# Reading a minibinder interface, substitution by substitution

The binder covers a patch of the bacterial UPF0102 protein SAMN02745221_01812 made up of a helix, a strand and nearby loops. The helix offers small hydrophobic side chains alongside arginine and lysine. The strand adds isoleucine, phenylalanine and a glutamate, and the loops supply tyrosines. All structures and binding effects described here are computed, and none has been measured.

Target sequence: MKRELGRWGEKIASDYLMQKGYKILARNYYTRYGEIDIICQRDGILVLVEVKTRQNLHYGEPEEAVTTRKISHIRKAAAVYLNQTDVFYKEIRFDVISILLEEKRYEIKHIENAFY

Starting binder: SDEEEEEIEELIVQLMDRLMALLRRRRRAEEEGDDEEAERIEARIRFVKRQIRHLLRELERREQ

Modelled complex:
């Protein structure tokens, strides 16, 4: 149930990114250091995306921050990706896409440069 | 040893952070028309990329 929710959220995020003109380079990129949910590119900017899917987010509840440990793992996984590919890039960015599911609707929040 | 691998991994994290910062600084230098600064930053980017590659190869070698 929750795993299917996460997969659904990642598909929604991927479709959103493609609609915004991003080219999807990888989904669920696994490394020994962790997973990068989406790797995509637009205008020479390589973007590594963490997708968060939530239900029942009450009014005023803060967006859960990406932890320092998670940031470290994403950086190591990014290094692995860059070493294994010849993708052209002039800049690298980390984003968060938060998807809030409410009954029959969802809202997308795309946070660019969510962490450095 | 495990301690040495952990040190290499921490260096990779630090170098990735530096790479991302250098890429942003290069873009800023280019926007400002400071070609000499952009070229200096480009050289530093190449060096950091080489360092990351070497450290990843070191980790792979230790697994064999």
């Amino acid at each position: 149930m929750k795993r299917e929710l996460g997969r659904w959220g990642e598909k929604i995020a991927s479709d959103y990114l493609m609609q915004k003109g991003y080219k999807i380079l990888a989904r669920n990129y696994y490394t020994r250091y962790g997973e990068i949910d989406i790797i995509c590119q637009r205008d020479g900017i390589l973007v590594l995306v963490e997708v968060k899917t939530r239900q029942n987010l009450h009014y005023g509840e803060p967006e859960e921050a990406v932890t320092t440990r998670k940031i470290s793992h994403i950086r190591k996984a990014a290094a692995v990706y860059l070493n294994q590919t010849d993708v052209f890039y002039k800049e690298i960015r980390f984003d968060v896409i938060s998807i809030l599911l409410e009954e029959k609707r969802y809202e997308i929040k795309h946070i660019e440069n969510a962490f450095y | 040893s495990d301690e040495e691998e952990e040190e290499i991994e921490e260096l990779i994290v630090q170098l990735m952070d530096r790479l991302m910062a250098l890429l942003r600084r290069r873009r800023r230098a280019e926007e400002e028309g400071d070609d000499e600064e952009a070229e200096r930053i480009e050289a530093r980017i190449r060096f950091v990329k080489r360092q990351i590659r070497h450290l990843l190869r070191e980790l792979e070698r230790r697994e064999q």

The binder has 64 residues and meets the target with two helices. Along helix 1, binder Glu9, Asp17 and Arg27 form salt bridges with target Lys76, Arg75 and Glu91, respectively, while binder Val13, Met16, Met20 and Leu23 make a hydrophobic stripe. From helix 2, binder Leu56 rests on the target helix and binder Glu63 pairs with target Arg32.

Each variant is built on the current lead, the best design so far, and compared with it. Substitutions are always in the binder.

## 1. What does Glu9Asp do?

Result: Predicted binding is essentially unchanged, and the starting design remains the current lead. The shorter acid keeps the salt bridge to target Lys76 and adds a hydrogen bond to target Tyr33, while binder Leu56 loses contact with target Ala79. Either acid seems to suit this helix 1 position.

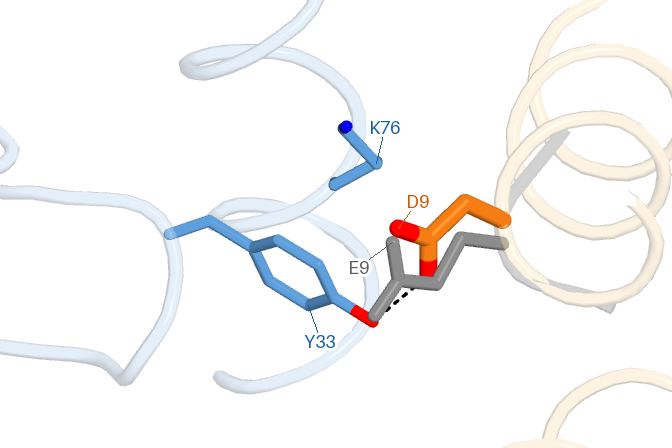
Glu9Asp is shown with the old side chain in gray, the new one in orange, and target Tyr33 and Lys76 in blue. Dashes in these pictures mark polar contacts in a single prediction; only those that persist from model to model count as bonds in the text.

## 2. How does Met20Phe fare?

Result: Met20Phe is expected to hurt and is not kept. Methionine reaches from helix 1 to Ile92 and Phe94 on the target strand, whereas phenylalanine retains only Ile92. A flexible chain may follow this surface better than a rigid ring.

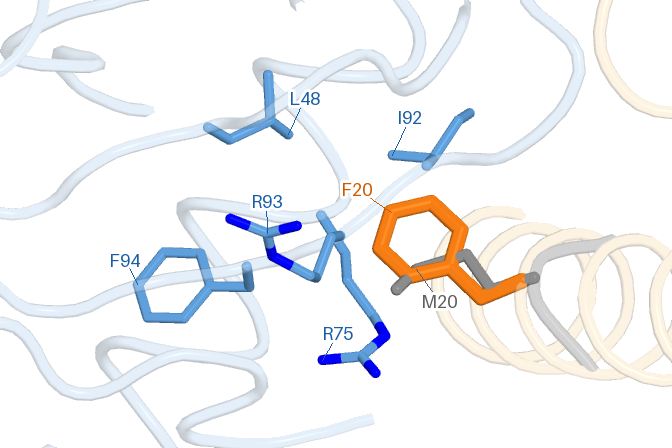
Met20Phe is shown with target Arg75, Ile92, Arg93 and Phe94.

## 3. What happens with Glu9Arg/Val13Gln/Arg27Lys?

Result: The variant is predicted to bind much more weakly and is dropped. In the current lead, these helix 1 positions engage target Tyr33, Lys76 and Glu91, but the variant cannot be placed reliably. Arginine beside target Lys76 could turn attraction into repulsion, although no substitution can be singled out.

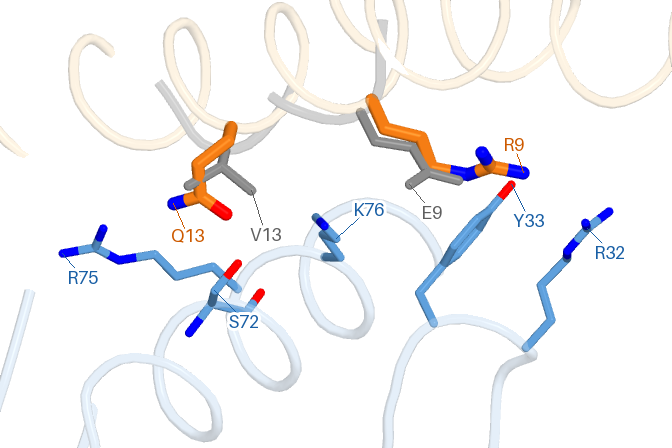
Val13Gln and Glu9Arg are shown with target Tyr33, Ser72, Arg75 and Lys76.

## 4. What is the effect of Arg24Ser/Arg53Met/Leu56Tyr?

Result: The combination is computed to be strongly unfavorable, so the current lead stands. Beforehand, binder Arg24 lies against target Glu91, binder Arg53 grazes target Asn83, and binder Leu56 covers target Ala79, Val80 and Asn83. Afterward, the binding arrangement is too uncertain for contacts to explain the loss.

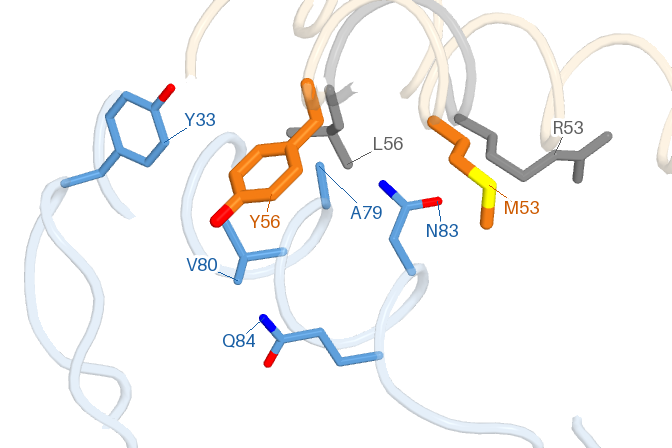
Leu56Tyr and Arg53Met are shown with target Ala79, Val80, Asn83 and Gln84.

## 5. What does Arg24Pro do?

Result: Arg24Pro is expected to hurt and is set aside. Arginine lies against target Glu91, which proline hardly reaches. Proline also lacks the backbone NH used in helical hydrogen bonding, so it may disturb this part of helix 1.

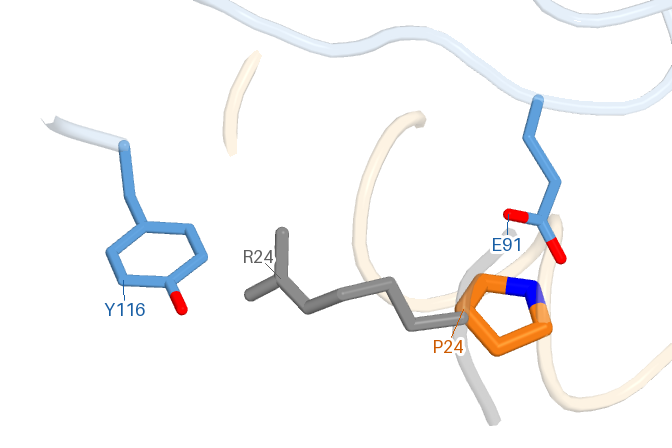
Arg24Pro is shown with target Glu91 and Tyr116.

## 6. How does Arg27Phe/Leu59Tyr/Glu60Asn fare?

Result: Predicted binding is much weaker, and the variant is dropped. Binder Phe27 meets target Lys90, giving up arginine's salt bridge to target Glu91. On helix 2, Tyr59 makes fuller contact with target Tyr33, and Asn60 newly brushes that loop. Elsewhere, binder Arg26 loses its hydrogen bond to the target Lys90 backbone, and binder Leu23 leaves target Tyr89. The added aromatic contacts apparently cannot offset these losses.

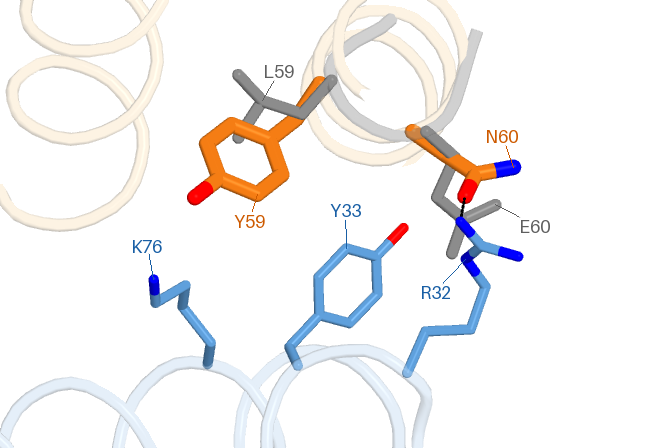
Leu59Tyr and Glu60Asn are shown with target Arg32, Tyr33 and Lys76, the old binder overlaid on the new pose.

## 7. What happens with Leu23Val?

Result: Leu23Val is computed to be strongly unfavorable and is not kept. Valine still touches target Tyr89 and Glu91 but no longer reaches Ile92, and the hydrogen bond from binder Arg26 moves from the backbone of target Lys90 to that of Tyr89. Leucine's extra reach toward the strand probably matters.

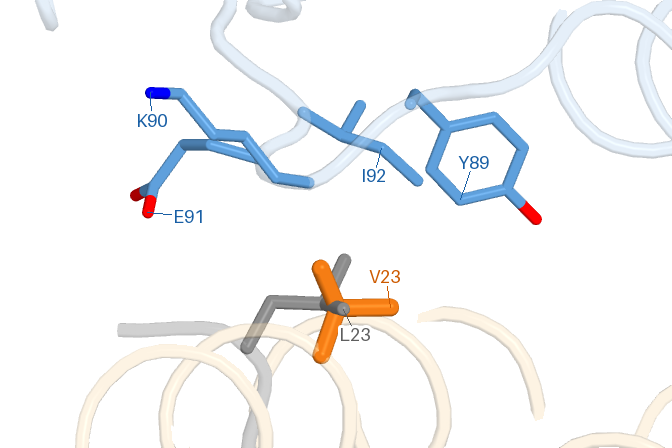
Leu23Val is shown with target Tyr89, Lys90, Glu91 and Ile92.

## 8. What is the effect of Leu23Trp?

Result: This variant is predicted to bind far more weakly and is discarded. Tryptophan keeps target Tyr89 but trades Glu91 and Ile92 for Leu82, Thr85 and Phe88. The binder shifts, and its Asp17 loses the salt bridge to target Arg75. Together with the valine result, this suggests that position 23 needs a particular size and shape as well as hydrophobicity.

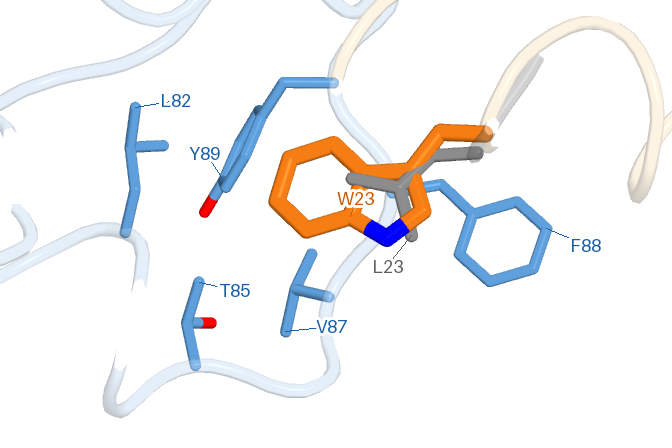
Leu23Trp is shown with target Leu82, Thr85, Phe88 and Tyr89, the old binder overlaid on the new pose.

## 9. What does Leu56Gln do?

Result: Leu56Gln is expected to hurt badly, leaving the current lead in place. From helix 2, glutamine retains target Asn83 but loses leucine's contacts with Ala79 and Val80. A polar amide is probably a poor partner for those small hydrophobic target residues.

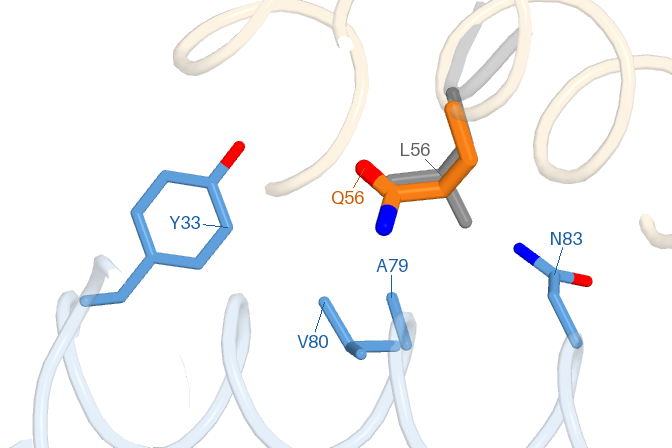
Leu56Gln is shown with target Tyr33, Ala79, Val80 and Asn83.

## 10. How does Glu9Asp/Leu23Asn/Glu63Arg fare?

Result: The set is computed to be highly unfavorable and is dropped. No dependable binding arrangement emerges. Glu9Asp alone is tolerated, so suspicion falls on its companions: Leu23Asn puts a polar group where leucine meets target Ile92, and Glu63Arg reverses the charge facing target Arg32. Their effects cannot be separated.

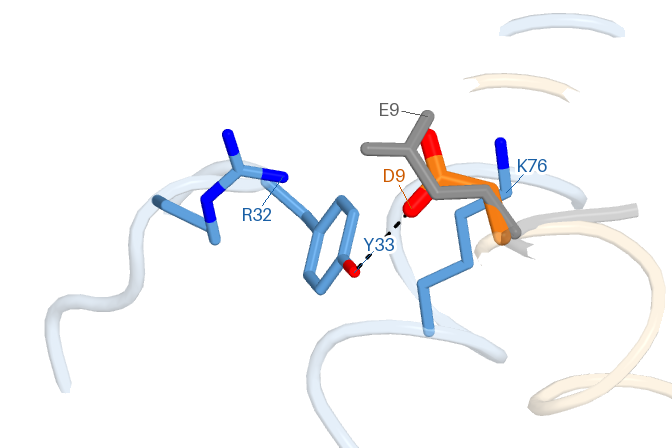
Glu9Asp is shown with target Arg32, Tyr33 and Lys76.

## 11. What happens with Asp17Gln?

Result: The variant is predicted to bind more tightly and becomes the current lead. Glutamine, on helix 1, stays against target Arg75 without the salt bridge, and binder Met20 gains contact with target Tyr116. Exposed salt bridges compete with water and often contribute little, so the added packing may outweigh the lost charge pair.

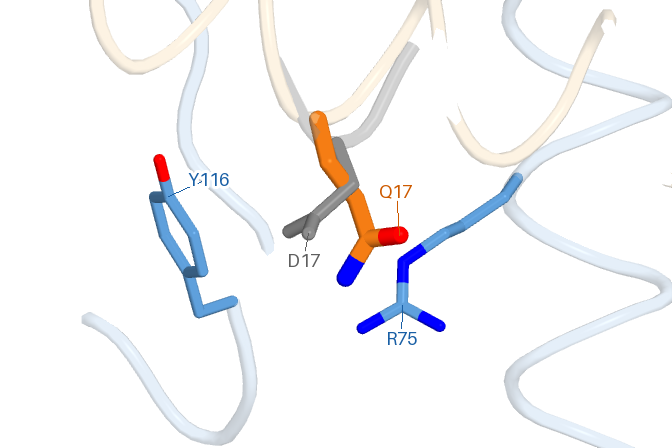
Asp17Gln is shown with target Arg75 and Tyr116.

## 12. What is the effect of Glu9Ile/Val13Phe/Lys49Ile?

Result: These substitutions are expected to hurt severely and are not kept. In the current lead, binder Glu9 bonds with target Tyr33 and Lys76, binder Val13 rests on target Arg75 and Lys76, and binder Lys49 skims target Tyr89. The variant's placement is uncertain, so losing the acid and crowding the target helix are only possible explanations.

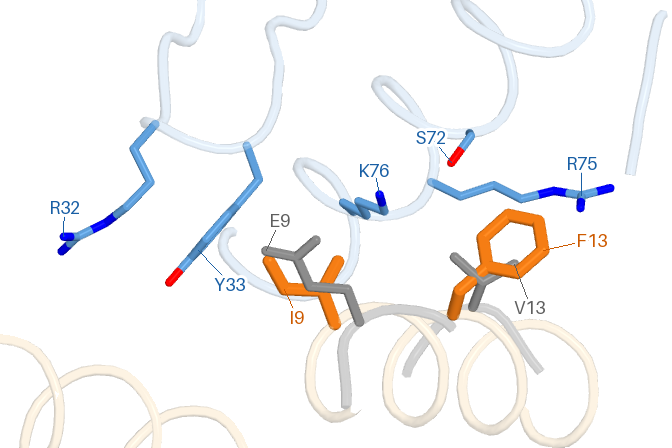
Glu9Ile and Val13Phe are shown with target Tyr33, Ser72, Arg75 and Lys76.

## 13. What does Arg24Tyr/Arg53Lys/Glu63Asp do?

Result: The variant is predicted to bind more weakly and is set aside. Binder position 24 exchanges target Glu91 and Tyr116 for Phe88, position 53 stays at the edge of target Asn83, and the shorter acid at 63 loses the salt bridge to target Arg32. The binder shifts, taking its Gln17 off target Arg75. Any of these changes could contribute.

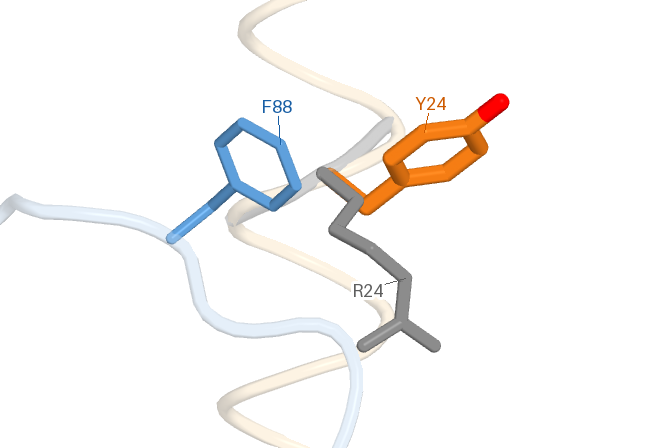
Arg24Tyr is shown with target Phe88, the old binder overlaid on the new pose.

## 14. How does Glu9Leu fare?

Result: Glu9Leu is computed to be strongly unfavorable and is dropped. The hydrogen bond to target Tyr33 and salt bridge to Lys76 disappear, and the binder sits differently, with leucine only grazing target Ser72 and Arg75. Since aspartate is tolerated here, a carboxylate probably helps hold helix 1 in position.

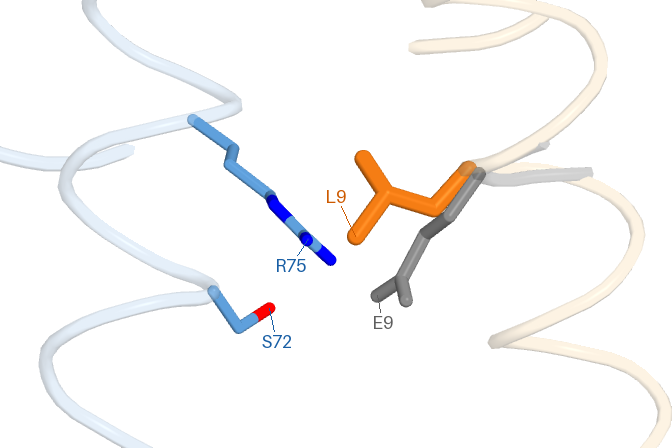
Glu9Leu is shown with target Ser72 and Arg75, the old binder overlaid on the new pose.

## 15. What happens with Met16Ile/Gln17Pro/Arg27Thr?

Result: The combination is expected to help and becomes the current lead. Binder Ile16 keeps target Ala79 and exchanges Ala78 and Leu82 for Arg75 and Phe94. Binder Pro17 stays against target Arg75, and binder Thr27 replaces the salt bridge to target Glu91 with a hydrogen bond.

Binder Val13, Leu23 and Leu59 also gain contacts with target Ser72, Lys90 and Tyr33, respectively, though Val13 leaves target Arg75. The smaller side chains may let the binder settle more snugly. Proline usually strains a helix, and this joint result does not show that it helps by itself.

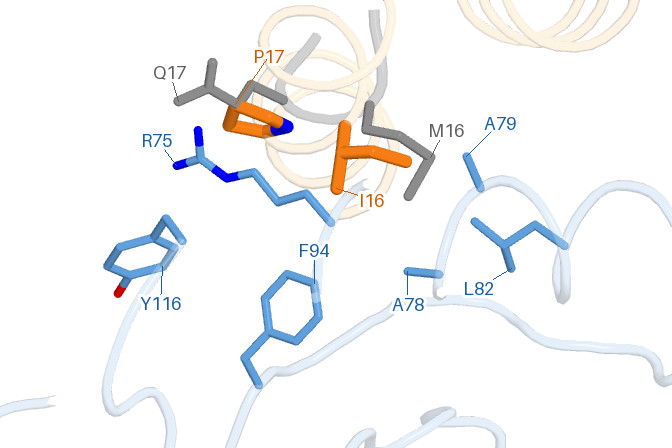
Met16Ile and Gln17Pro are shown with target Arg75, Ala78, Ala79, Leu82 and Phe94.

## 16. What is the effect of Pro17Phe/Lys49Tyr/Arg53Thr?

Result: Binding is predicted to be much weaker, so the current lead stands. Binder Phe17 adds target Tyr116, binder Tyr49 reaches target Leu82 and Phe88, and binder Thr53 hydrogen-bonds to target Asn83. However, binder Leu23 loses target Tyr89, and binder Glu63 loses a hydrogen bond to target Tyr33. These mixed changes do not readily explain so large a decline.

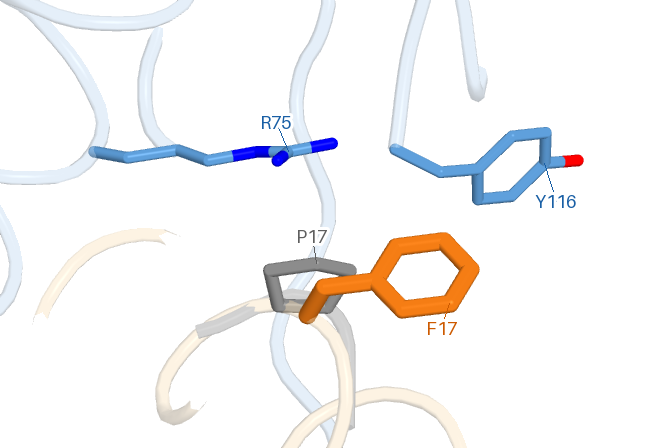
Pro17Phe is shown with target Arg75 and Tyr116.

## 17. What does Arg53Tyr do?

Result: Arg53Tyr is computed to be roughly neutral and is not carried forward. This helix 2 position loosens its contact with target Asn83, while binder Lys49 gains a hydrogen bond to target Tyr89. Arginine appears dispensable here.

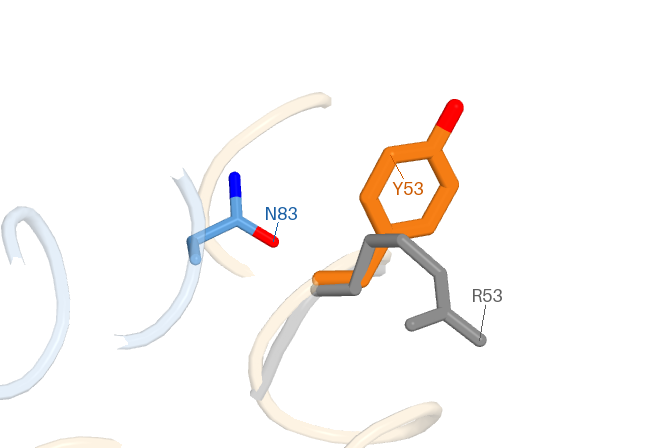
Arg53Tyr is shown with target Asn83.

## 18. How does Leu23Met/Arg53Ser/Leu59Trp fare?

Result: The set is expected to hurt greatly and is discarded. The binder docks differently, with position 23 leaving target Tyr89 through Ile92 for Asp86 and Phe88. Binder Ser53 hydrogen-bonds to target Asn83, and binder position 59 moves from target Tyr33 to Lys76. This fits the earlier sensitivity of Leu23, although methionine is not tested alone.

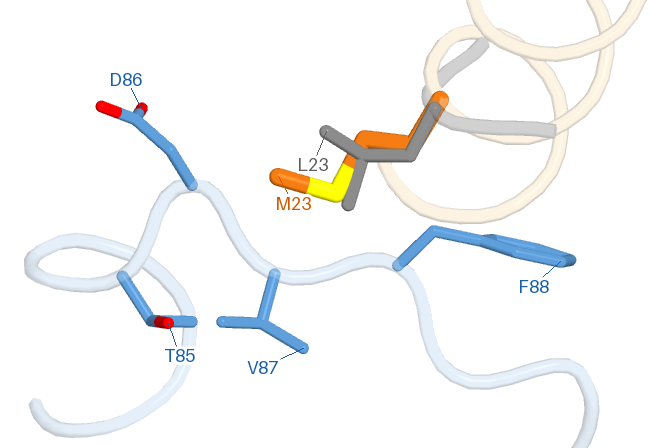
Leu23Met is shown with target Thr85, Asp86, Val87 and Phe88, the old binder overlaid on the new pose.

## The final design

The best design is variant 15, which differs from the start by Met16Ile/Asp17Pro/Arg27Thr, with position 17 passing through glutamine on the way. It is predicted to bind far more tightly than the starting binder, and its interface is modelled with confidence.

Final binder: SDEEEEEIEELIVQLIPRLMALLRRRTRAEEEGDDEEAERIEARIRFVKRQIRHLLRELERREQ

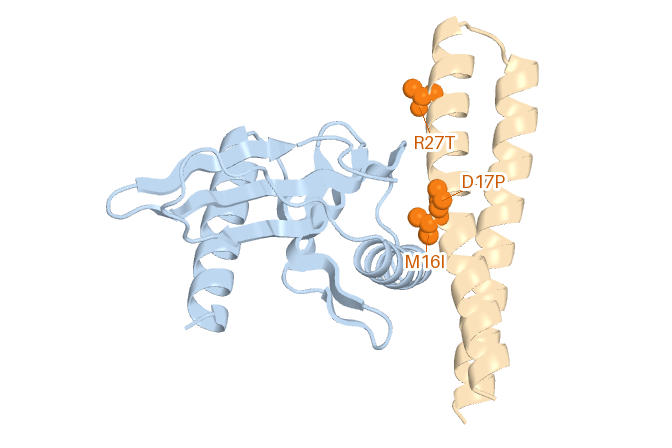
The final complex is shown with the target in pale blue, the binder in pale orange, and side chains that differ from the start as orange spheres.

## What this target wants from a binder

The predictions favor a closely fitted hydrophobic face. On the binder, that means leucine at 23 against target Tyr89 through Ile92, leucine at 56 over target Ala79 and Val80, and flexible methionine at 20 against target Ile92, Phe94 and Tyr116. They also favor an acid at binder position 9, facing target Lys76 and Tyr33. Binder Glu63, paired with target Arg32, looks worth keeping, though it is only changed in combinations.

Binder position 17 needs no negative charge, and position 53 accepts tyrosine as well as arginine. Binder Ile16, Pro17 and Thr27 are favored as a group.

The predictions argue against removing the acid at 9, shrinking or enlarging leucine at 23, making 56 polar, or placing phenylalanine at 20 or proline at 24. Extra aromatic contacts bring no predicted gain in the variants tried, so preserving the existing fit is a better bet than adding bulk.